Interviewer: The target is the DNA processing protein DprA from Alphaproteobacteria: MLSIDAAAANDRGPRINYAGDLNILGRPAIAVIGARDASEDGKHRSYQLGKQLASRGITVVSGLAAGIDRNALEGAIQAGGKVAAVIGTPIDTAYPAANKRLQELIAANHLLVSQFPNGSRVFPSNFPARNRTMAALTDASVIIEASESSGTLHQAAECKRLGRWLVIAKNMLDNHRAEWPKKFLSYEKCHVLVNTDKLLEAVYGI

The starting binder is a nanobody, numbered sequentially along its chain: QVQLQESGGGLVQPGGSLRLSCAASGTFPPNSLLGWYRQAPGKERELVASISSAGVTVYAESVEGRFTISRDNVKNTLYLQMNSLKPEDTAMYYCRDIRSESWGQGTQVTVSS

Predicted complex (target, then binder):
Amino acid sequence: MLSIDAAAANDRGPRINYAGDLNILGRPAIAVIGARDASEDGKHRSYQLGKQLASRGITVVSGLAAGIDRNALEGAIQAGGKVAAVIGTPIDTAYPAANKRLQELIAANHLLVSQFPNGSRVFPSNFPARNRTMAALTDASVIIEASESSGTLHQAAECKRLGRWLVIAKNMLDNHRAEWPKKFLSYEKCHVLVNTDKLLEAVYGI
Amino acid sequence: QVQLQESGGGLVQPGGSLRLSCAASGTFPPNSLLGWYRQAPGKERELVASISSAGVTVYAESVEGRFTISRDNVKNTLYLQMNSLKPEDTAMYYCRDIRSESWGQGTQVTVSS
């Protein structure tokens, strides 16, 4: 918990560098994240969710990682929606390199943000920090697939800490998939993903 | 629905400073993403700066280094410190939760050469 003085100041969070259309931050925003080595089913579901959210006027946000992250952004773009990417590298550096073209498209036509200044080194700790920033900038985070060791769990914890919605794909609750969802099921803003309509009803009351 | 009241605008010479305040009629949600927008005559509203409850800030390129956003979650007040003001900063300034649908009356900032 922040001290009384720290809560009043709110000056300790990162400052964001960006490329693209800053006005996108004024739109409802849901992060769609998950494993880099996601199953084909997971990638497909991520892509479809991205499309559905975009068609409903929701900005789709991800970390622009491989797998779930990339497919969510591609789905939203295909549907003509707006996206934002919160990355763990400086604005001018792509990781993974395979996502460089998508990163450039997002920087040009959407919103690309980074808390890491140009010229700074990229450390492994950047990626958990980036996930916490993504939670801070969105209304909800949807985890499609994630293992016990996934960096996305830093974002799940941050959602709970900040009072943001945490949304867990229903199949992640299967007995043999993972144990991590159990830690979050008692959280009052934890929603099990059934479909996009129920998700939006839970998060926005619509 | 929280109503917002902007204040602190005025007439100032180029190079001057102003501090805008945004008082809420109720409690800002502690997890809100708050921001300042501006609208010059004949132009669309643009986001100038935002700050999350975790202190994550972002600034429009046109004001970077000159403007500072801050929030006081105890007093439910949002601030914008504007330094090195330019005639291009002349606009009606609005505060709000940046994802809300409603707008207040705003406060006028005029930077006259």
């Amino acid at each position: 918990m922040l001290s009384i003085d720290a809560a009043a100041a709110n000056d300790r969070g990162p400052r964001i560098n960006y490329a693209g259309d800053l006005n996108i931050l004024g739109r409802p925003a849901i992060a769609v994240i998950g494993a880099r080595d996601a199953s084909e089913d997971g990638k497909h579901r991520s892509y479809q969710l991205g499309k559905q959210l975009a068609s409903r006027g929701i900005t789709v946000v991800s970390g622009l990682a491989a797998g779930i992250d990339r497919n969510a952004l591609e789905g939203a773009i295909q549907a003509g929606g707006k996206v934002a990417a919160v990355i763990g590298t400086p604005i001018d550096t792509a990781y993974p390199a395979a996502n460089k073209r998508l990163q450039e498209l997002i920087a040009a036509n959407h919103l690309l943000v980074s808390q890491f200044p140009n010229g700074s080194r990229v450390f492994p700790s950047n990626f958990p920090a980036r996930n916490r920033t993504m939670a801070a900038l969105t209304d909800a985070s949807v985890i499609i697939e994630a293992s016990e060791s996934s960096g996305t769990l830093h974002q799940a914890a941050e959602c709970k800490r900040l009072g943001r919605w945490l949304v867990i794909a229903k199949n992640m609750l299967d007995n043999h998939r993972a144990e991590w969802p159990k830690k979050f099921l008692s959280y009052e803003k934890c929603h099990v993903l059934v479909n996009t309509d129920k998700l939006l009803e839970a998060v926005y009351g619509i | 629905q929280v109503q917002l009241q902007e204040s602190g605008g005025g007439l100032v010479q180029p190079g001057g400073s102003l501090r805008l305040s945004c008082a809420a009629s109720g409690t800002f949600p502690p997890n809100s993403l708050l921001g300042w927008y501006r609208q010059a005559p004949g132009k669309e509203r643009e986001l100038v700066a935002s700050i999350s409850s975790a202190g994550v800030t972002v600034y429009a390129e046109s004001v970077e280094g000159r403007f500072t956003i801050s929030r006081d979650n105890v007093k439910n007040t949002l601030y914008l410190q504007m330094n090195s003001l330019k005639p291009e900063d002349t606009a009606m300034y609005y505060c709000r939760d940046i994802r809300s649908e409603s707008w207040g009356q705003g406060t006028q900032v005029t930077v006259s050469s």

How does it sit?

Designer: Every structure and effect on binding here is a computed prediction, not a measurement. The binder's CDR2 runs along target residues Pro14 to Tyr18, pairing backbones through its own Thr57. Framework Leu47 rests on target Leu22 and Leu25, CDR1 meets target Arg164, and CDR3 reaches target Asp139.

Interviewer: Take A54I, Y59F, I98M and R99K. In CDR2, Ala54 touches target Leu162 and Tyr59 target Arg15. In CDR3, Ile98 touches target Leu25 and Gly26, while Arg99 salt-bridges target Asp139. What is the expected effect?

Designer: Binding is expected to fall sharply. Lys99 keeps the salt bridge but loses arginine's hydrogen bonds to the target backbone at Arg27 and Leu137. That may matter, though no mutation is isolated.

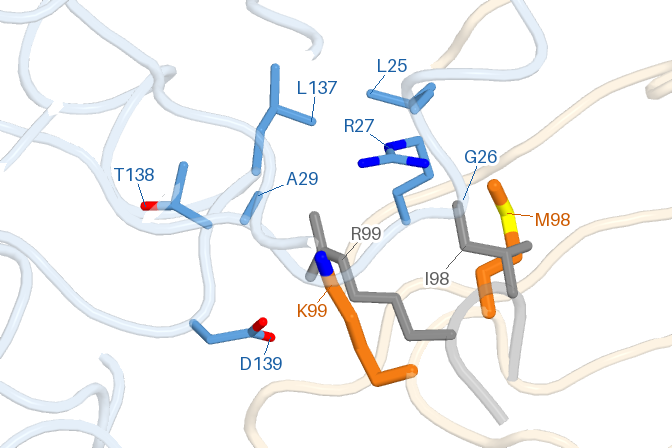
R99K and I98M near target Leu25 and Asp139, with old side chains gray, new ones orange and target residues blue. Dashes in these pictures mark polar contacts in a single prediction; the text follows the consensus of the predictions, so the two can differ.

Interviewer: Is S50D, G55T, I98V and R99Q likely to be a harmful combination? Besides changing both CDR3 contacts, it replaces CDR2's Ser50 and Gly55, which graze target Leu25 and the loop around target Gly13, respectively.

Designer: Yes, likely very harmful. The mutant has no reliable placement, so contacts cannot explain why.

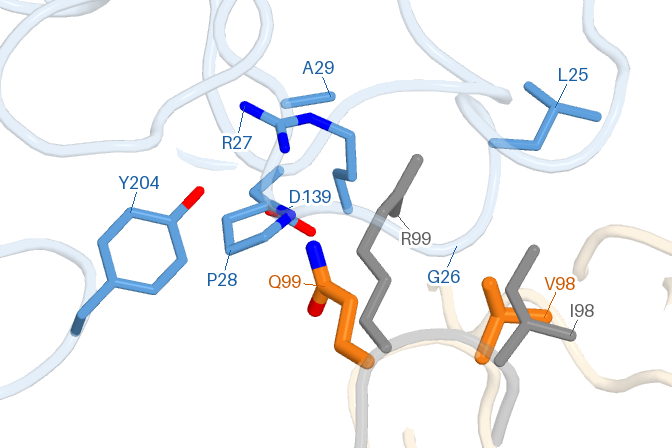
R99Q and I98V, overlaid on the earlier pose, near target Gly26 and Asp139.

Interviewer: Another mutant combines S50F, T57M, Y59F and R99Y. Binder Thr57 pairs with the backbone of target Pro14 and Ile16. Does the target get a stronger partner?

Designer: No, a far weaker one is predicted. Its position is uncertain, and any of the four mutations could be responsible.

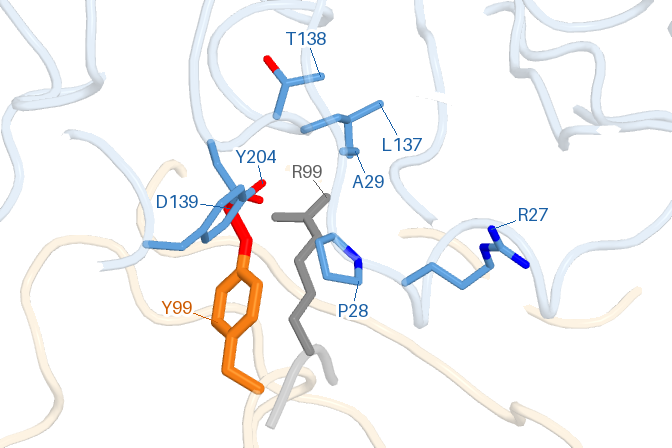
R99Y near target Arg27, Asp139 and Tyr204.

Interviewer: CDR1's Asn31 lies against target Arg164 and makes a backbone hydrogen bond to it. Does N31Q give better affinity?

Designer: Yes, better predicted affinity, making this the running best. Gln31 still touches target Arg164 and hydrogen-bonds to target Lys189, probably thanks to its extra reach. Binder Pro30 gains a backbone hydrogen bond to target Arg164.

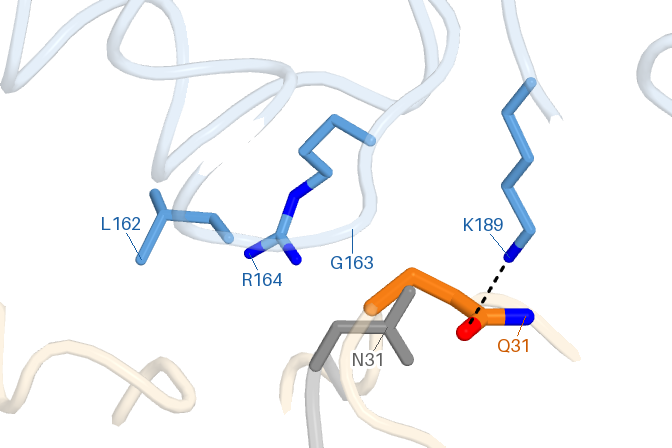
N31Q near target Arg164 and Lys189.

Interviewer: Next door, binder Ser32 only brushes target Arg164. Does adding S32K make it bind better?

Designer: Yes, modelled binding goes up, and S32K is carried forward. Lys32 itself hardly touches the target, so any benefit may be indirect: binder Arg99 gains contact with target Gly26 and a hydrogen bond to target Leu25's backbone.

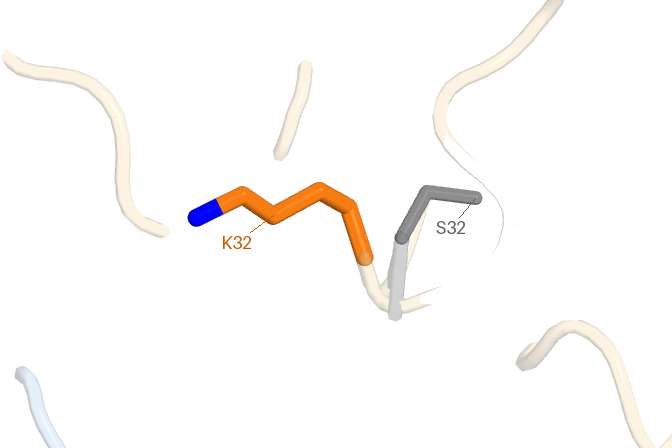
S32K, with no target residue close enough to draw.

Interviewer: What should we expect from P30T, I51R, G55Y and R99Y? Binder Pro30 holds that backbone bond to target Arg164, and CDR2's Ile51 skims target Asn10.

Designer: Much diminished binding is expected, with no dependable pose. Tyrosine at binder position 99 cannot form a salt bridge, which is one possible cause.

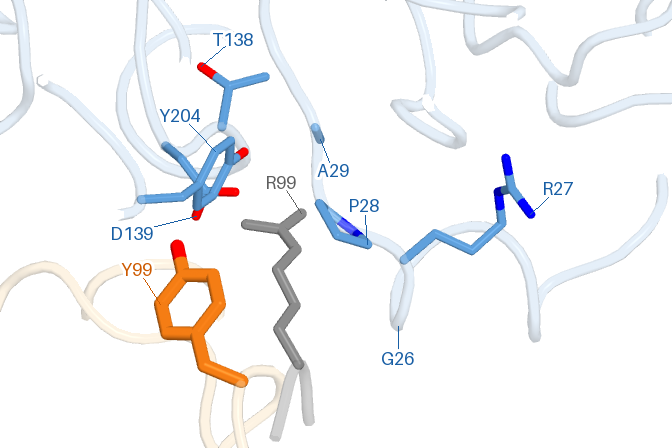
R99Y, overlaid on the earlier pose, near target Arg27 and Asp139.

Interviewer: Is G55Y alone likely to hurt? The glycine makes only glancing contact with target Asn10, Gly13 and Pro14.

Designer: No, it is likely neutral, and the running best stands. Tyr55 lies against target Asp11 and Arg12 and pairs backbones with target Gly13. This loop apparently accommodates a ring without rewarding it.

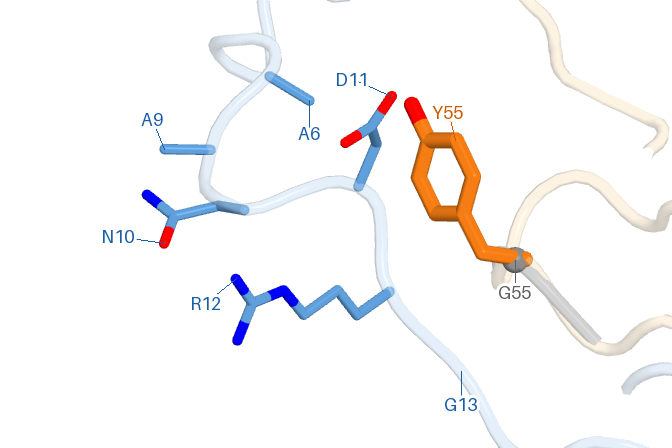
G55Y near target Asp11, Arg12 and Gly13.

Interviewer: Do S52P, G55N, V58I and Y59I, all in CDR2, make a stronger partner? Ser52 grazes target Ala136 and Arg164, while Val58 sits against target Ile16, Tyr18 and Leu22.

Designer: No, a much weaker one is predicted. Ile58 trades target Tyr18 for Leu25, and binder Gln31 and Ala54 lose their packing. Proline or the bulkier isoleucine may disturb how CDR2 sits.

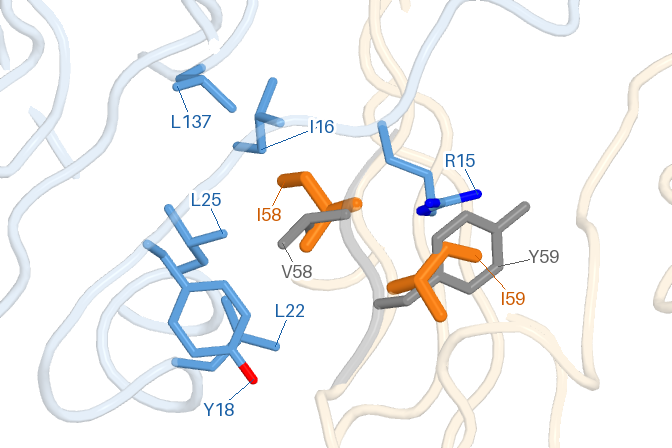
V58I and Y59I near target Arg15, Ile16 and Tyr18.

Interviewer: Does affinity improve with P30W, S52L, S53Y and T57Q? Binder Pro30 and Thr57 supply backbone bonds, while CDR2's Ser53 scarcely reaches target Leu162 and Arg164.

Designer: No, computed affinity is far poorer. Gln57 keeps the backbone pairing, but the binder shifts, and its positions 30 and 31 let go of target Arg164. The added bulk may not fit the original pose.

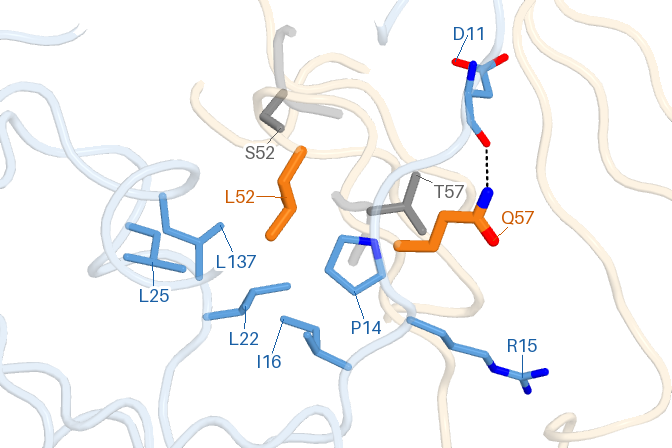
T57Q and S52L near target Pro14, Arg15 and Leu137.

Interviewer: Binder Arg99 now salt-bridges target Asp139 and hydrogen-bonds to the target backbone at Leu25, Arg27 and Leu137. Does R99Q alone help binding?

Designer: No, it is predicted to bind far worse. Gln99 makes none of those bonds, and binder Leu33 loses its packing too. Shorter and uncharged, glutamine seemingly cannot replace arginine's spread of hydrogen-bond donors and positive charge.

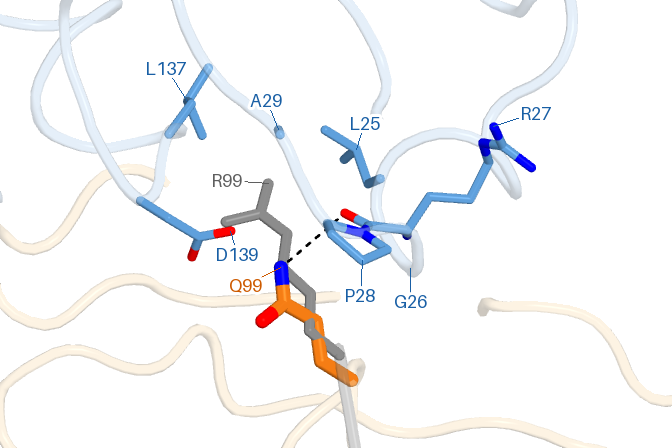
R99Q near target Arg27, Leu137 and Asp139.

Interviewer: What is the expected effect of V56I, T57N, Y59L and R99K? CDR2's Val56 nestles among target Pro14, Ile16 and Leu137.

Designer: A large expected loss. Ile56 exchanges target Leu137 for Thr133, and Lys99 again keeps the salt bridge without the backbone bonds. Charge alone may be insufficient, though the other mutations cloud that inference.

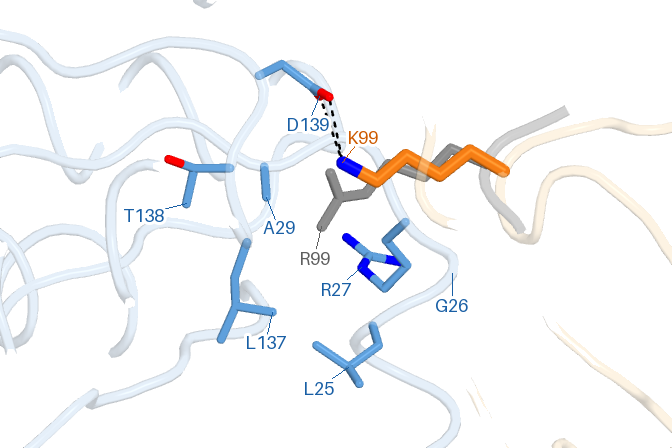
R99K near target Gly26, Arg27 and Asp139.

Interviewer: Are V58N, Y59D, I98Q and R99L likely to do harm? The old residues cover target Ile16, Arg15, Leu25 and Asp139, respectively.

Designer: Yes, severe harm is likely, and no trustworthy pose emerges. Making three packing residues polar while removing the arginine plausibly weakens both CDR2 and CDR3.

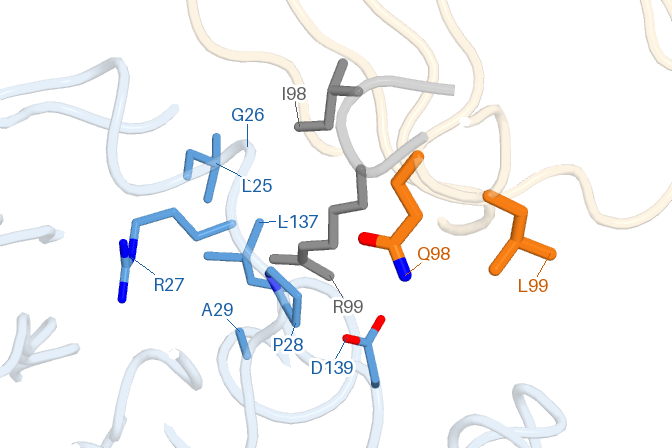
R99L and I98Q, overlaid on the earlier pose, near target Leu25 and Asp139.

Interviewer: Binder Tyr59 leans on target Arg15. Does Y59F alone make a stronger partner?

Designer: No, an equivalent one is predicted, so tyrosine stays. Phe59 keeps that contact, suggesting the hydroxyl is dispensable and that earlier mutants containing Y59F suffered mainly from their other mutations.

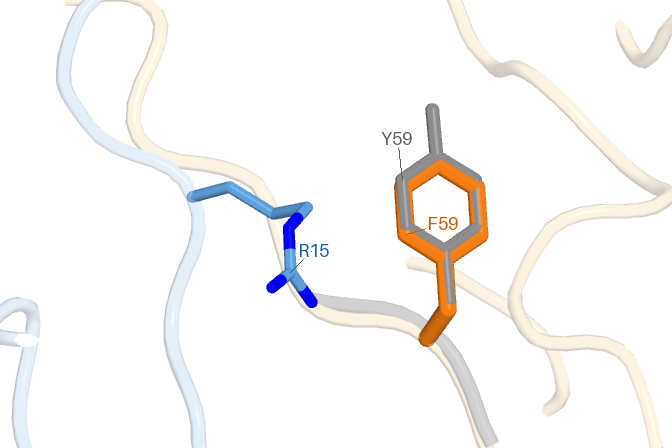
Y59F beside target Arg15.

Interviewer: Consider K32S, A54S, G55Y and I98R. Binder Lys32 and Gly55 make little contact, Ala54 touches target Leu162, and Ile98 touches target Leu25 and Gly26. Is affinity better?

Designer: Yes, predicted affinity improves, and this becomes the running best. Arg98 lies along target Gly26 and Arg27, hydrogen-bonds to target Leu137's backbone and salt-bridges target Asp139. Binder Arg99 now bonds to target Val203's backbone, and Tyr55 covers target Asp11 and Arg12. The new arginine is a plausible cause, but no mutant isolates it.

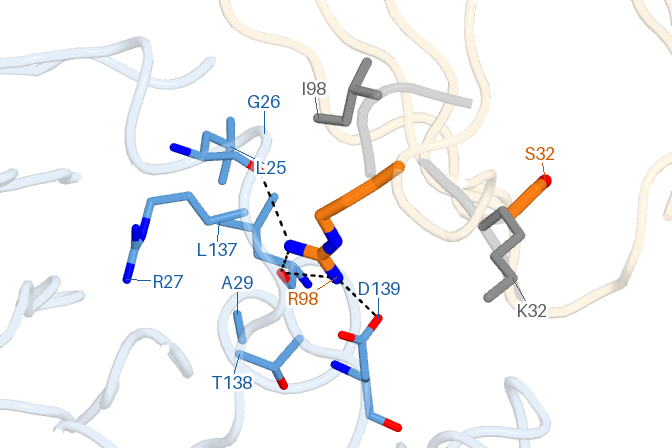
I98R and K32S, with target Arg27, Leu137 and Asp139.

Interviewer: Do P30V, Q31Y, S32G and S52V make that design bind better? The three CDR1 residues border target Arg164, and Ser52 now rests on target Ala136.

Designer: No, modelled binding is far worse. The pose moves, Val30 has no lasting contact, and binder Ser53 loses a hydrogen bond to target Arg164, although Tyr31's backbone gains one. Reshaping CDR1 may unsettle neighbouring CDR2.

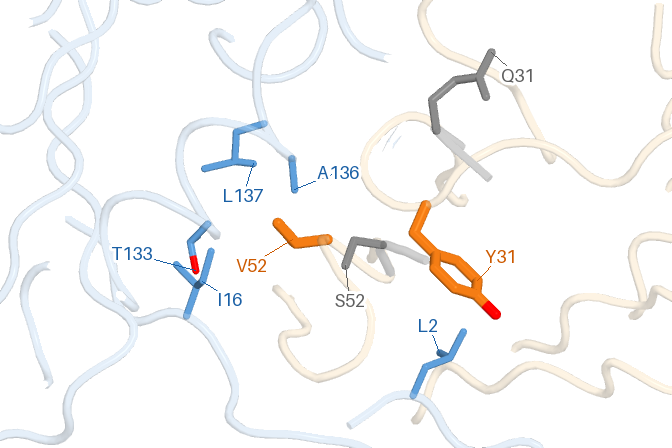
Q31Y and S52V, with the old binder overlaid on the new pose, and target Ala136 and Leu137.

Interviewer: Binder Val56 still sits among target Pro14, Ile16 and Leu137. What is expected of V56Y?

Designer: It is expected to diminish binding greatly. Tyr56 hydrogen-bonds to target Thr133 but loses target Leu137, while binder Ser54 leaves target Leu162. The ring is probably too large for this hydrophobic spot.

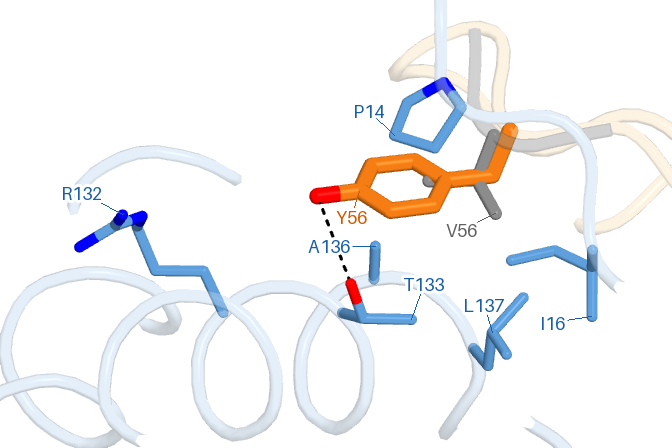
V56Y near target Pro14, Ile16 and Thr133.

Interviewer: Which design is best overall?

Designer: The one carrying N31Q, A54S, G55Y and I98R, with position 32 back to serine. It is predicted to bind far better than the start, with a confidently modelled interface: QVQLQESGGGLVQPGGSLRLSCAASGTFPPQSLLGWYRQAPGKERELVASISSSYVTVYAESVEGRFTISRDNVKNTLYLQMNSLKPEDTAMYYCRDRRSESWGQGTQVTVSS

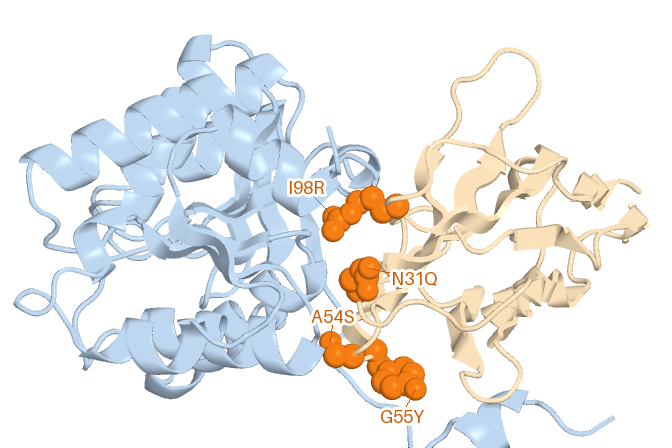
The final complex, target pale blue and binder pale orange, with side chains that differ from the start as orange spheres.

Interviewer: What does this target want from a binder?

Designer: The predictions favor arginine in CDR3, facing target Asp139 and the nearby backbone. The evidence is direct at binder position 99 and suggestive at 98. In CDR2, they favor backbone pairing at 57, flanked by compact hydrophobic residues like Val56 and Val58, with framework Leu47 covering the target's adjacent leucines. Tyrosine or phenylalanine serves at binder position 59, tyrosine is tolerated at 55, and glutamine beats asparagine at 31, beside target Arg164.

They disfavor replacing binder Arg99 or putting a large ring at 56. Less certainly, since those mutations came in groups, they also disfavor changing binder Pro30 and Ser52.